Substitutions in a nanobody directed at the Cupin type-2 domain-containing protein from Alphaproteobacteria

The site examined here poses a mixed chemical problem. Much of it is the exposed main chain of a β-strand, which offers hydrogen-bonding groups but few distinctive side chains. Beside the strand lie greasy patches that reward nonpolar contact, a neighbouring pair of opposite charges, and loops rich in glycine, alanine and proline, which give a side chain little to grip. A binder must therefore satisfy backbone polarity and cover hydrophobic surface at the same time. The target is the Cupin type-2 domain-containing protein from Alphaproteobacteria, and the sequence used may be a single domain of it. Cupins are a large family built on a β-barrel fold.

Target sequence: MIGIAEIAPNVSIGRHTHPGPESGYLIEGGFELLIDGEAPRMLKAGDSYKVPPRTVHDAKTGPEGAKVIATYVVEKGQPIASPAK

Starting nanobody sequence: QVQLQESGGGSVQPGGSLTLSCAASGYDFSKYAMGWFRQAPGKENEGVAAIAGFIRITTYADSVKGRFTISRDNAKDTVYLRMNSLKPEDTAIYYCASGWGFDLNEDDYDYWGQGTQVTVSS

Folding the sequences together gives this model.
Amino acid sequence: MIGIAEIAPNVSIGRHTHPGPESGYLIEGGFELLIDGEAPRMLKAGDSYKVPPRTVHDAKTGPEGAKVIATYVVEKGQPIASPAK
Amino acid sequence: QVQLQESGGGSVQPGGSLTLSCAASGYDFSKYAMGWFRQAPGKENEGVAAIAGFIRITTYADSVKGRFTISRDNAKDTVYLRMNSLKPEDTAIYYCASGWGFDLNEDDYDYWGQGTQVTVSS
């Protein structure tokens, strides 16, 4: 699945996992990418990122929100995201 | 079993507003994405807006950005499409859909409503 994800300003999208890998490219705005086991990364327009399968992560936007081209390699018919503890 | 029922369609003048609702039943609504699609006469089906089930992510077609807002109420198993600044080109049958991804690709949506007509005429 590939799509343009839009995230409101000053929000956390929520801690979650995907069953397959995620890759993304920021078109606008920015967010703090929080991948469990890695240092936080501040991303801005023009930056890209990858998240391994079944890896807990979150994104927290600043005042500009974010617009991201996101790609998920997952099996059809399964929820693309699952909440994490 | 899975049922999606749209409501809120109708006729409005250009510049007007409408809010569509879609009531879902027969499955765990909060886990899955919801989308709005539309089909004008003689046109292909077009994704309008989608909202993820759990994570706080939305997607909009370029043609509706800034005018349409998708939202959902998981306590009521309902998704909404608030349409402002309506134009004649927004005239279409609007379909609610439920699927596994939050993109605007109709192939990623397994369940569909019957559609509700929106007519914007001068």
């Amino acid at each position: 699945m590939i799509g343009i994800a839009e995230i409101a300003p000053n929000v956390s999208i929520g801690r979650h996992t995907h069953p397959g890998p995620e890759s993304g490219y920021l078109i606008e705005g920015g967010f703090e990418l929080l991948i469990d086991g890695e240092a936080p990364r501040m991303l801005k327009a023009g930056d890209s990122y990858k998240v391994p399968p079944r890896t807990v992560h979150d994104a927290k936007t600043g005042p500009e929100g974010a617009k991201v081209i996101a790609t998920y390699v997952v099996e059809k018919g399964q929820p693309i995201a699952s909440p994490a503890k | 079993q899975v049922q999606l029922q749209e409501s809120g369609g109708g006729s409005v003048q250009p510049g007007g507003s409408l809010t569509l609702s879609c009531a879902a039943s027969g499955y765990d609504f909060s886990k899955y994405a919801m989308g709005w699609f539309r089909q004008a006469p003689g046109k292909e089906n077009e994704g309008v807006a989608a909202i993820a089930g759990f994570i706080r992510i939305t997607t909009y077609a370029d043609s509706v950005k800034g005018r349409f807002t998708i939202s959902r109420d998981n306590a009521k198993d309902t998704v909404y499409l608030r349409m402002n600044s309506l134009k004649p080109e927004d005239t279409a049958i609007y379909y609610c859909a439920s699927g596994w991804g939050f993109d605007l690709n109709e192939d990623d949506y397994d369940y569909w409503g019957q559609g509700t007509q929106v007519t914007v005429s001068s």

Residues are numbered sequentially along each chain, not by an antibody scheme. All structures and outcomes described here were computed, not measured: complexes were predicted and then judged at the binding interface. Whether any of these nanobodies binds in reality is unknown.

In the starting model, the second complementarity-determining loop (CDR2) of the binder, residues 54 to 59, ran along target residues Ile4 to Glu6 and Ile13, and reached His16 and Pro83. The third loop (CDR3) placed binder Trp100, Phe102 and Asp103 around target Met1, Tyr72, Val74 and the Lys76 to Ile80 loop. Binder Tyr32, in CDR1, touched target Pro79, and framework Lys65 formed a salt bridge with target Glu6. This design was the first baseline.

Trial 1 placed serine in place of Trp100 and proline in place of Phe102, both in CDR3. Trp100 had lain against target Met1, Val74, Lys76 and Gly77, and Phe102 against target Met1, Tyr72 and Ile80. The double variant was predicted to destabilize the complex, so the baseline was kept. Neither new side chain could be placed reliably in the model. Together the substitutions removed two large aromatic groups from a largely nonpolar patch, which probably accounts for the loss, though the share of each is unknown.

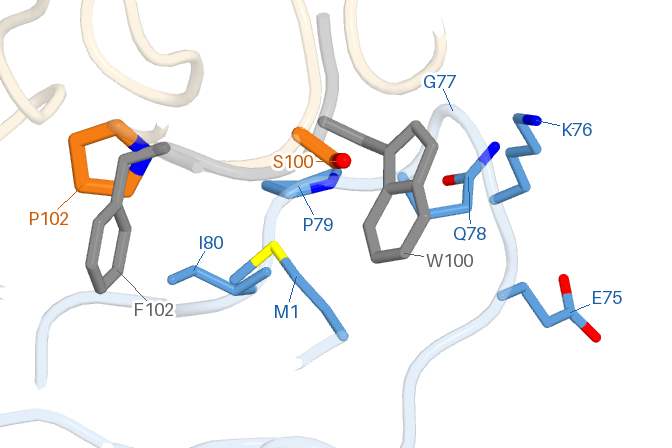
Close-up of serine in place of Trp100 and proline in place of Phe102 (old side chains gray, new ones orange, target residues blue), with target Met1, Lys76, Gly77 and Ile80 among those drawn. The close-ups each come from a single predicted structure, whose polar contacts are dashed; only those that persist from model to model count as bonds in the text.

Trial 2 combined leucine in place of Tyr32 in CDR1 with tyrosine in place of Trp100. Tyr32 had rested on target Pro79, while Trp100 kept the contacts already described. The pair was expected to be a weaker binder than the baseline, which stayed unchanged. No trustworthy position emerged for either new residue. Tyrosine is aromatic but smaller and more polar than tryptophan, so reduced hydrophobic coverage is a plausible cause; the change at Tyr32 may have contributed as well.

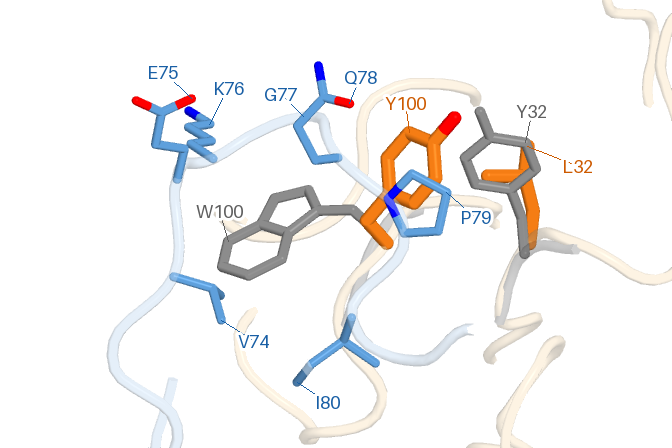
Close-up of leucine in place of Tyr32 and tyrosine in place of Trp100, laid onto the earlier design's pose, with target Val74, Lys76, Gly77 and Pro79 among the residues drawn.

Trial 3 put phenylalanine in place of Arg56 and isoleucine in place of Trp100. In CDR2, Arg56 had packed against target Ile13 and paired with it through a hydrogen bond between the two backbones. Trp100 again covered target Met1 and the Val74 to Gly77 region. Destabilization was predicted, and the baseline did not change. The contacts of both replacements were left unresolved. Isoleucine is nonpolar but lacks the broad aromatic surface of tryptophan, which may have mattered, although the substitution at Arg56 cannot be separated from it.

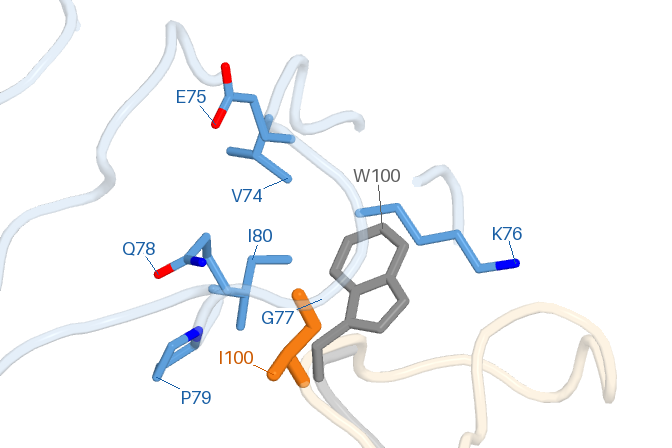
Close-up of isoleucine in place of Trp100, laid onto the earlier design's pose, with target Val74, Lys76 and Gly77 among the residues drawn.

Trial 4 introduced leucine in place of both Phe54 and Ile57 in CDR2. Phe54 had touched target His16, Ser82 and Pro83; Ile57 had sat against target Ala5 and Ile13. The double variant was expected to bind more weakly, and it was not carried forward. Neither leucine had a dependable placement. Both substitutions exchanged one nonpolar side chain for another, so hydrophobicity alone does not explain the result, and the model does not show which position was responsible.

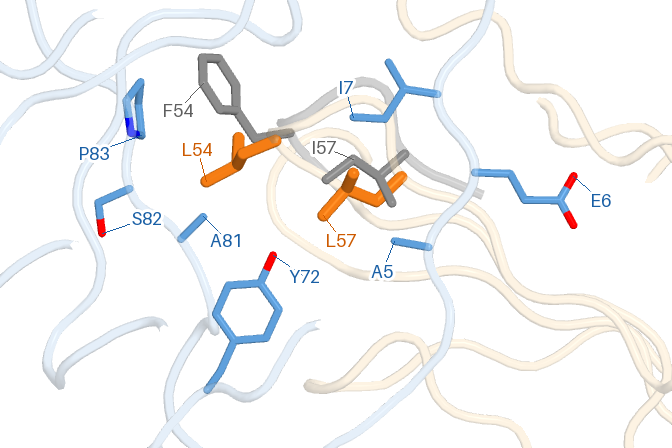
Close-up of leucine in place of Phe54 and of Ile57, with target Ala5, Ser82 and Pro83 among the residues drawn.

Trial 5 returned to CDR3, with valine in place of Trp100 and leucine in place of Asp103. Trp100 had its usual contacts with target Met1, Val74, Lys76 and Gly77, and Asp103 lay against target Met1. The complex was predicted to be destabilized, leaving the baseline as it was. The model gave no firm contacts for valine or leucine. A small aliphatic group covers much less surface than tryptophan, a likely handicap here, but the simultaneous loss of the acidic residue prevents a clean assignment.

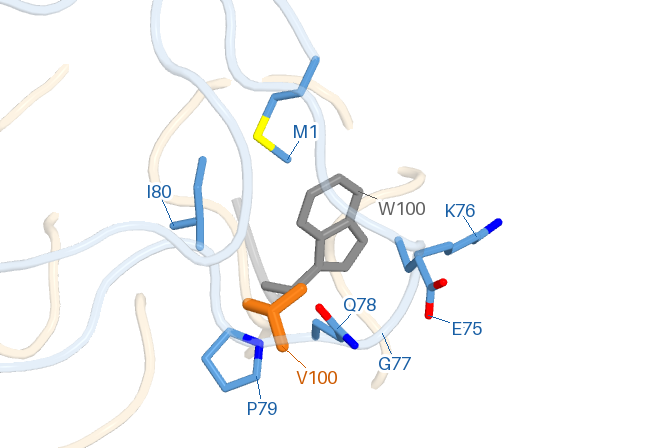
Close-up of valine in place of Trp100, with target Met1, Lys76 and Gly77 among the residues drawn.

Trial 6 tested a single substitution, methionine in place of Phe54, the residue that had contacted target His16, Ser82 and Pro83. This variant, too, was expected to be a weaker binder, and the baseline stood. The position of the methionine side chain remained uncertain. Methionine is nonpolar like phenylalanine but has no aromatic ring, and a flexible greasy chain may suit the partly polar surface of His16 and Ser82 less well.

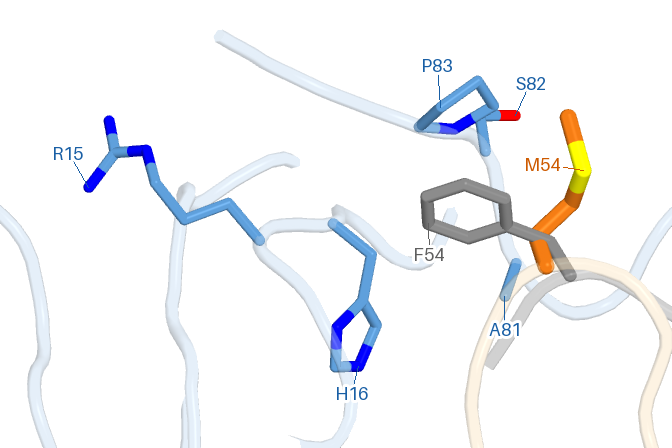
Close-up of methionine in place of Phe54, with target His16, Ser82 and Pro83 among the residues drawn.

Trial 7 set serine in place of Thr59, at the end of CDR2, where the threonine side chain had hydrogen-bonded to the backbone of target Ile4. The substitution was predicted to stabilize the complex, and the serine variant became the new baseline. Ser59 kept the same hydrogen bond, and binder Lys65 additionally packed against target Glu6. Serine retains the hydroxyl while shedding a methyl group, so a slimmer polar side chain may simply fit better beside the strand.

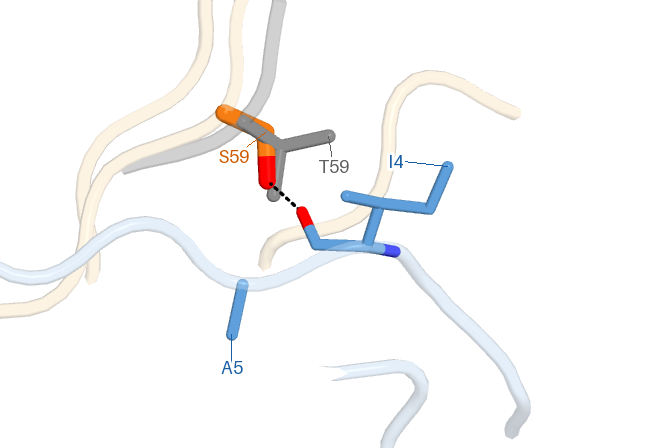
Close-up of serine in place of Thr59, with target Ile4 and Ala5 drawn.

Trial 8 placed asparagine in place of Arg56, which had packed on target Ile13 and shared a backbone-to-backbone hydrogen bond with it. The result was a large predicted destabilization, and the baseline with Ser59 was retained. Asparagine could not be located with confidence. It is shorter than arginine and uncharged, so it probably offers less side chain to lay against Ile13.

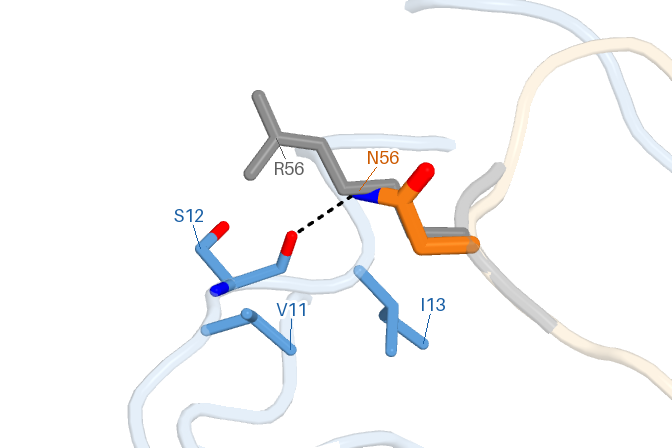
Close-up of asparagine in place of Arg56, with target Ser12 and Ile13 among the residues drawn.

Trial 9 went back to position 59, with valine in place of Ser59 and its hydrogen bond to the backbone of target Ile4. The variant was expected to be a much weaker binder and was dropped. No clear arrangement was found for the valine. Its side chain is close in size to threonine but cannot hydrogen-bond, which suggests that polarity matters at this point on the strand.

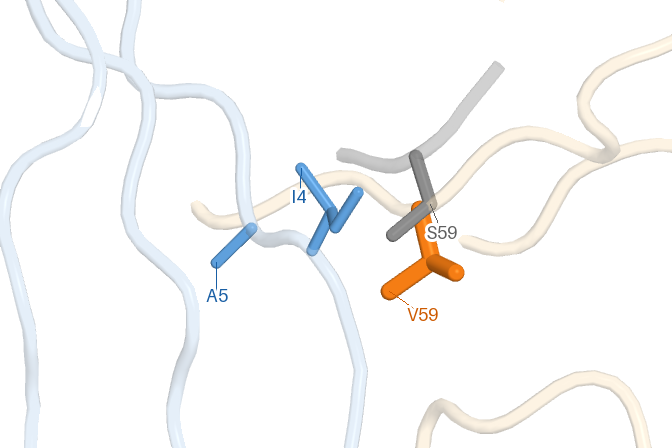
Close-up of valine in place of Ser59, with target Ile4 and Ala5 drawn.

Trial 10 joined serine in place of Phe54 with tyrosine in place of Thr58. In the baseline, Phe54 touched target His16, Ala81, Ser82 and Pro83. Thr58 was bonded to target Glu6 backbone to backbone, and its side chain also hydrogen-bonded to the Glu6 backbone. Together the two substitutions were predicted to stabilize the complex, and the double variant became the baseline. Ser54 now hydrogen-bonded to the backbone of target Ala81 and packed on Ala81 and Pro83. Tyr58 kept the backbone pairing and packed on Glu6, while Lys65 lost its packing there and Phe102 its contact with target Ile80. A small polar residue may suit the exposed backbone at Ala81, but the gain belongs to the pair.

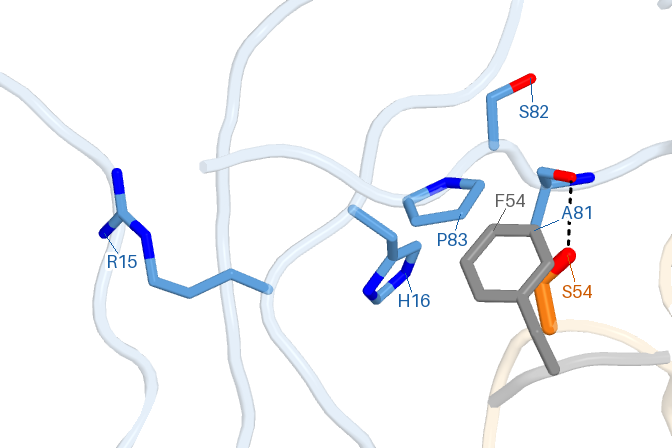
Close-up of serine in place of Phe54, with target His16, Ala81, Ser82 and Pro83 among the residues drawn.

Trial 11 tried asparagine in place of Ser59, which still hydrogen-bonded to the backbone of target Ile4. Weaker binding was expected, and the baseline was unchanged. Yet Asn59 was modelled with the same hydrogen bond and with added packing on Ile4, so the listed contacts do not explain the loss. The greater bulk of asparagine may carry a cost that they do not show.

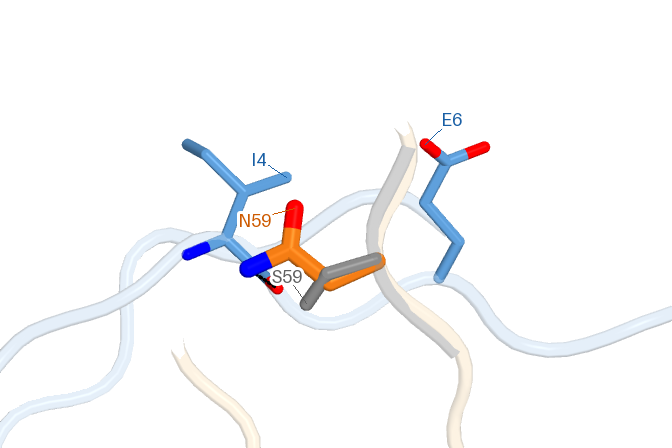
Close-up of asparagine in place of Ser59, with target Ile4 and Glu6 drawn.

Trial 12 paired phenylalanine in place of Tyr58 with tyrosine in place of Asp108 in CDR3. Tyr58 had packed on target Glu6 and bonded to it through the backbone; Asp108 had only a marginal contact with target Met1. The combination was predicted to stabilize the complex and was carried forward as the baseline. Phe58 kept the backbone bond but not the packing, whereas Tyr108 packed on Met1 and hydrogen-bonded to the backbone of target Ile2. Ile57 gained target Ile7, the backbone of Tyr60 bonded to Glu6, and Phe102 regained Ile80. In exchange, Trp100 lost a backbone bond with Ile80, and Asp103 its packing on Met1. An aromatic residue with a hydroxyl plausibly suits Met1 and the nearby backbone better than an acid does, though the two substitutions were not tested apart.

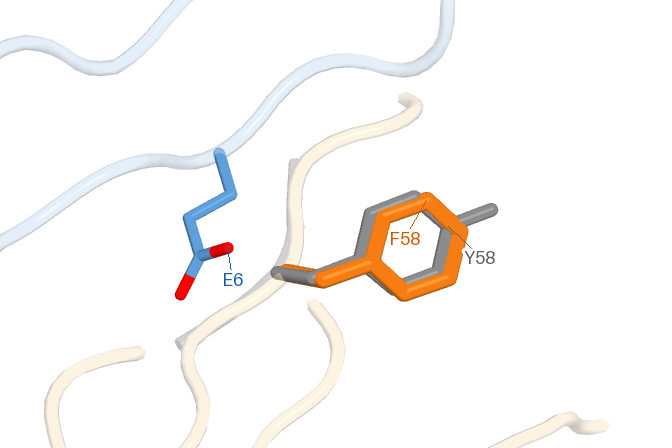
Close-up of phenylalanine in place of Tyr58, with target Glu6 drawn.

Trial 13 substituted glutamate in place of Asp103, which by then packed on target Gly3 and hydrogen-bonded to the backbone of target Ile4. The complex was predicted to be strongly destabilized, and the baseline held. Glu103 still packed on Gly3 but lost the bond to Ile4. Elsewhere, Trp100 gave up target Met1 and Tyr108 its bond to Ile2. Since the charge is the same, the extra length of glutamate is the likely difficulty.

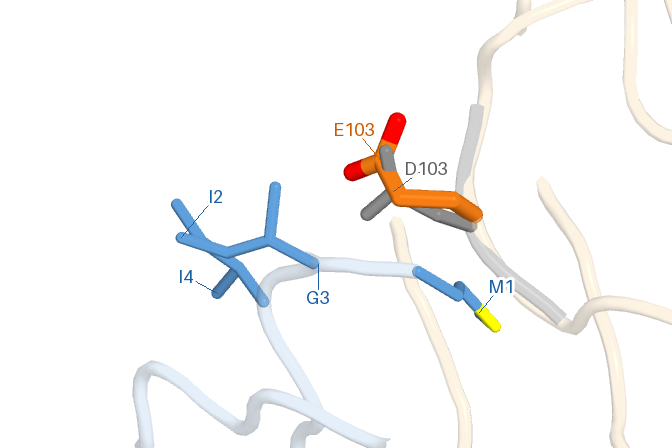
Close-up of glutamate in place of Asp103, with target Met1, Ile2, Gly3 and Ile4 drawn.

Trial 14 examined methionine in place of the same Asp103, with its packing on target Gly3 and its bond to the Ile4 backbone. This variant was expected to be a weaker binder, and it was set aside. Met103 touched more of the target, namely Met1, Ile2, Gly3, Ile4, Ala70 and Tyr72, but it could not form the hydrogen bond. Ser54 also lost its bond to Ala81, Ile57 its contact with Ile7, and Phe102 its contact with Met1. Broader nonpolar contact apparently did not repay the lost polar ones.

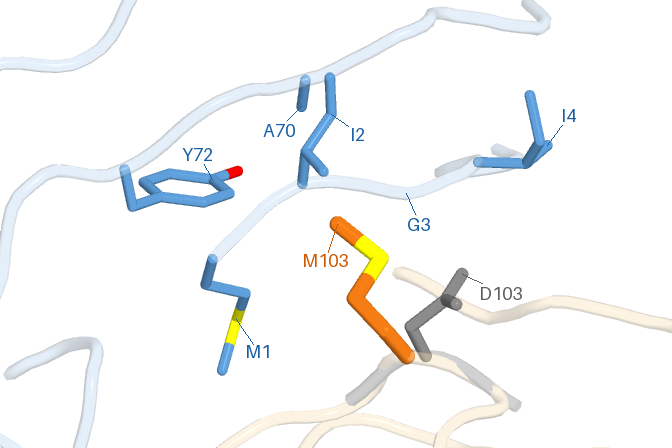
Close-up of methionine in place of Asp103, with target Met1, Gly3, Ile4, Ala70 and Tyr72 among the residues drawn.

Trial 15 combined glycine in place of Phe102 with asparagine in place of Asp110. Phe102 had covered target Met1, Gly3, Ile4, Ala5, Tyr72 and Ile80, while Asp110 lay at the margin near target Gly77. A severe loss of stability was predicted, and the baseline remained. Neither replacement settled into a well-defined position. Glycine has no side chain with which to fill the space of an aromatic ring, so the change at Phe102 is the more probable source, without proof from a single variant.

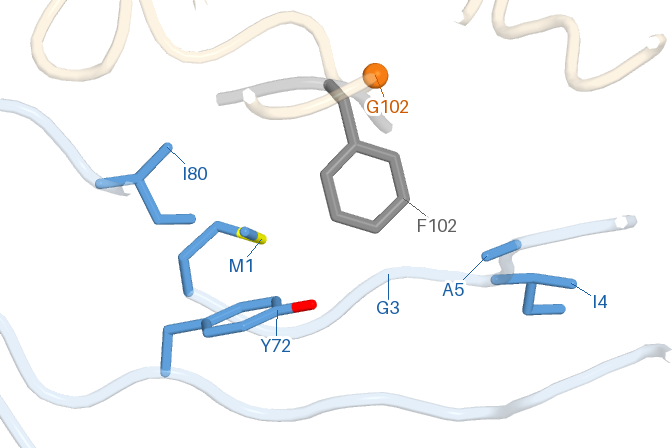
Close-up of glycine in place of Phe102, with target Met1, Ile4, Tyr72 and Ile80 among the residues drawn.

Trial 16 put aspartate in place of Gly101, which made only slight contact with target Met1. The variant was expected to bind far more weakly, and the baseline was kept. The aspartate had no reliable modelled position. Adding a charged side chain next to a nonpolar methionine, between two aromatic residues of the binder, is a probable cause.

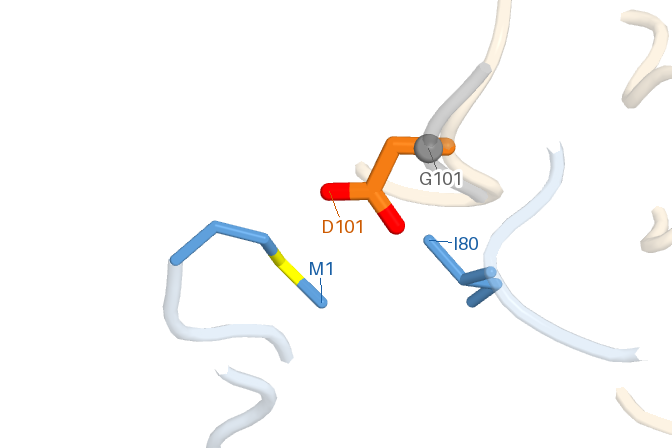
Close-up of aspartate in place of Gly101, with target Met1 and Ile80 drawn.

Trial 17 set methionine in place of Ile55 in CDR2, a residue packed on target Ile13, His16 and Ala81. It was predicted to destabilize the complex, and the baseline was not replaced. Met55 reached target His16, His18, Ile80 and Ala81 but no longer Ile13, while Ser54 gained packing on Ser82. The contacts give no clear reason for the loss; the missing contact with Ile13 is one possibility.

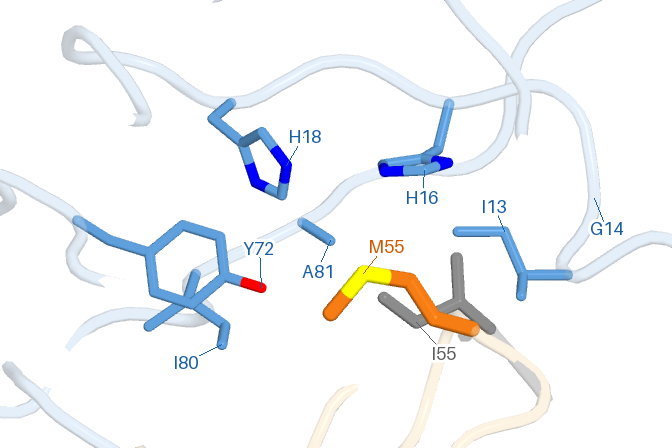
Close-up of methionine in place of Ile55, with target Ile13, His16, His18, Ile80 and Ala81 among the residues drawn.

The best design overall was therefore the baseline set in trial 12, carrying Ser54, Phe58, Ser59 and Tyr108. It was predicted to be a far stronger binder than the starting nanobody, with an interface modelled at moderate confidence.

Final nanobody sequence: QVQLQESGGGSVQPGGSLTLSCAASGYDFSKYAMGWFRQAPGKENEGVAAIAGSIRIFSYADSVKGRFTISRDNAKDTVYLRMNSLKPEDTAIYYCASGWGFDLNEDYYDYWGQGTQVTVSS

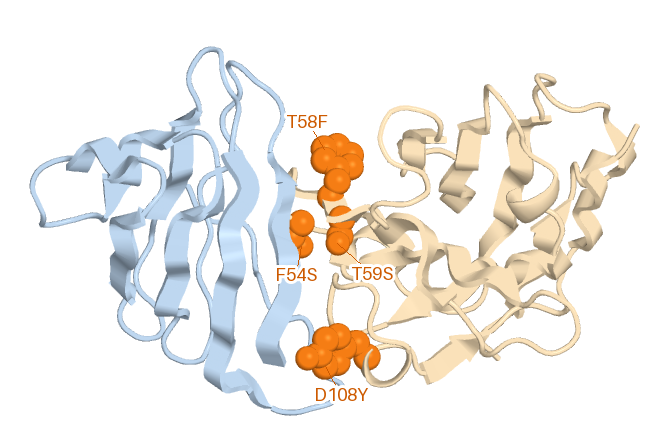
The whole final complex, with the target in pale blue, the binder in pale orange, and the side chains that differ from the start shown as orange spheres.

For this target, the predictions favor a binder that pairs polar groups with the strand's backbone and covers the neighbouring greasy surface with aromatic rings. Position 59 is the clearest case: a small hydroxyl side chain facing target Ile4 was favored, with serine ahead of threonine, while valine and the bulkier asparagine both fared worse. At position 103, aspartate was preferred over glutamate and methionine, consistent with a short acidic side chain that bonds to the Ile4 backbone. Arg56 is best kept over target Ile13, and Ile55 was favored over methionine. Gly101 should stay free of an acidic side chain.

Other lessons are less certain because substitutions came in pairs. Every replacement of Trp100 (serine, tyrosine, isoleucine or valine) accompanied a predicted loss, as did both replacements of Phe102, which supports large aromatics against Met1, Tyr72 and the Lys76 to Ile80 loop. At position 54, methionine alone was unfavorable, whereas serine near Ala81 and Pro83 appeared in a favorable pair. Tyrosine at 108, beside Met1 and Ile2, and an aromatic residue at 58, beside Glu6, also came with gains that were never isolated. What the predictions advise against is trading a well-placed polar contact for extra greasy surface, or shrinking the aromatic residues of CDR3.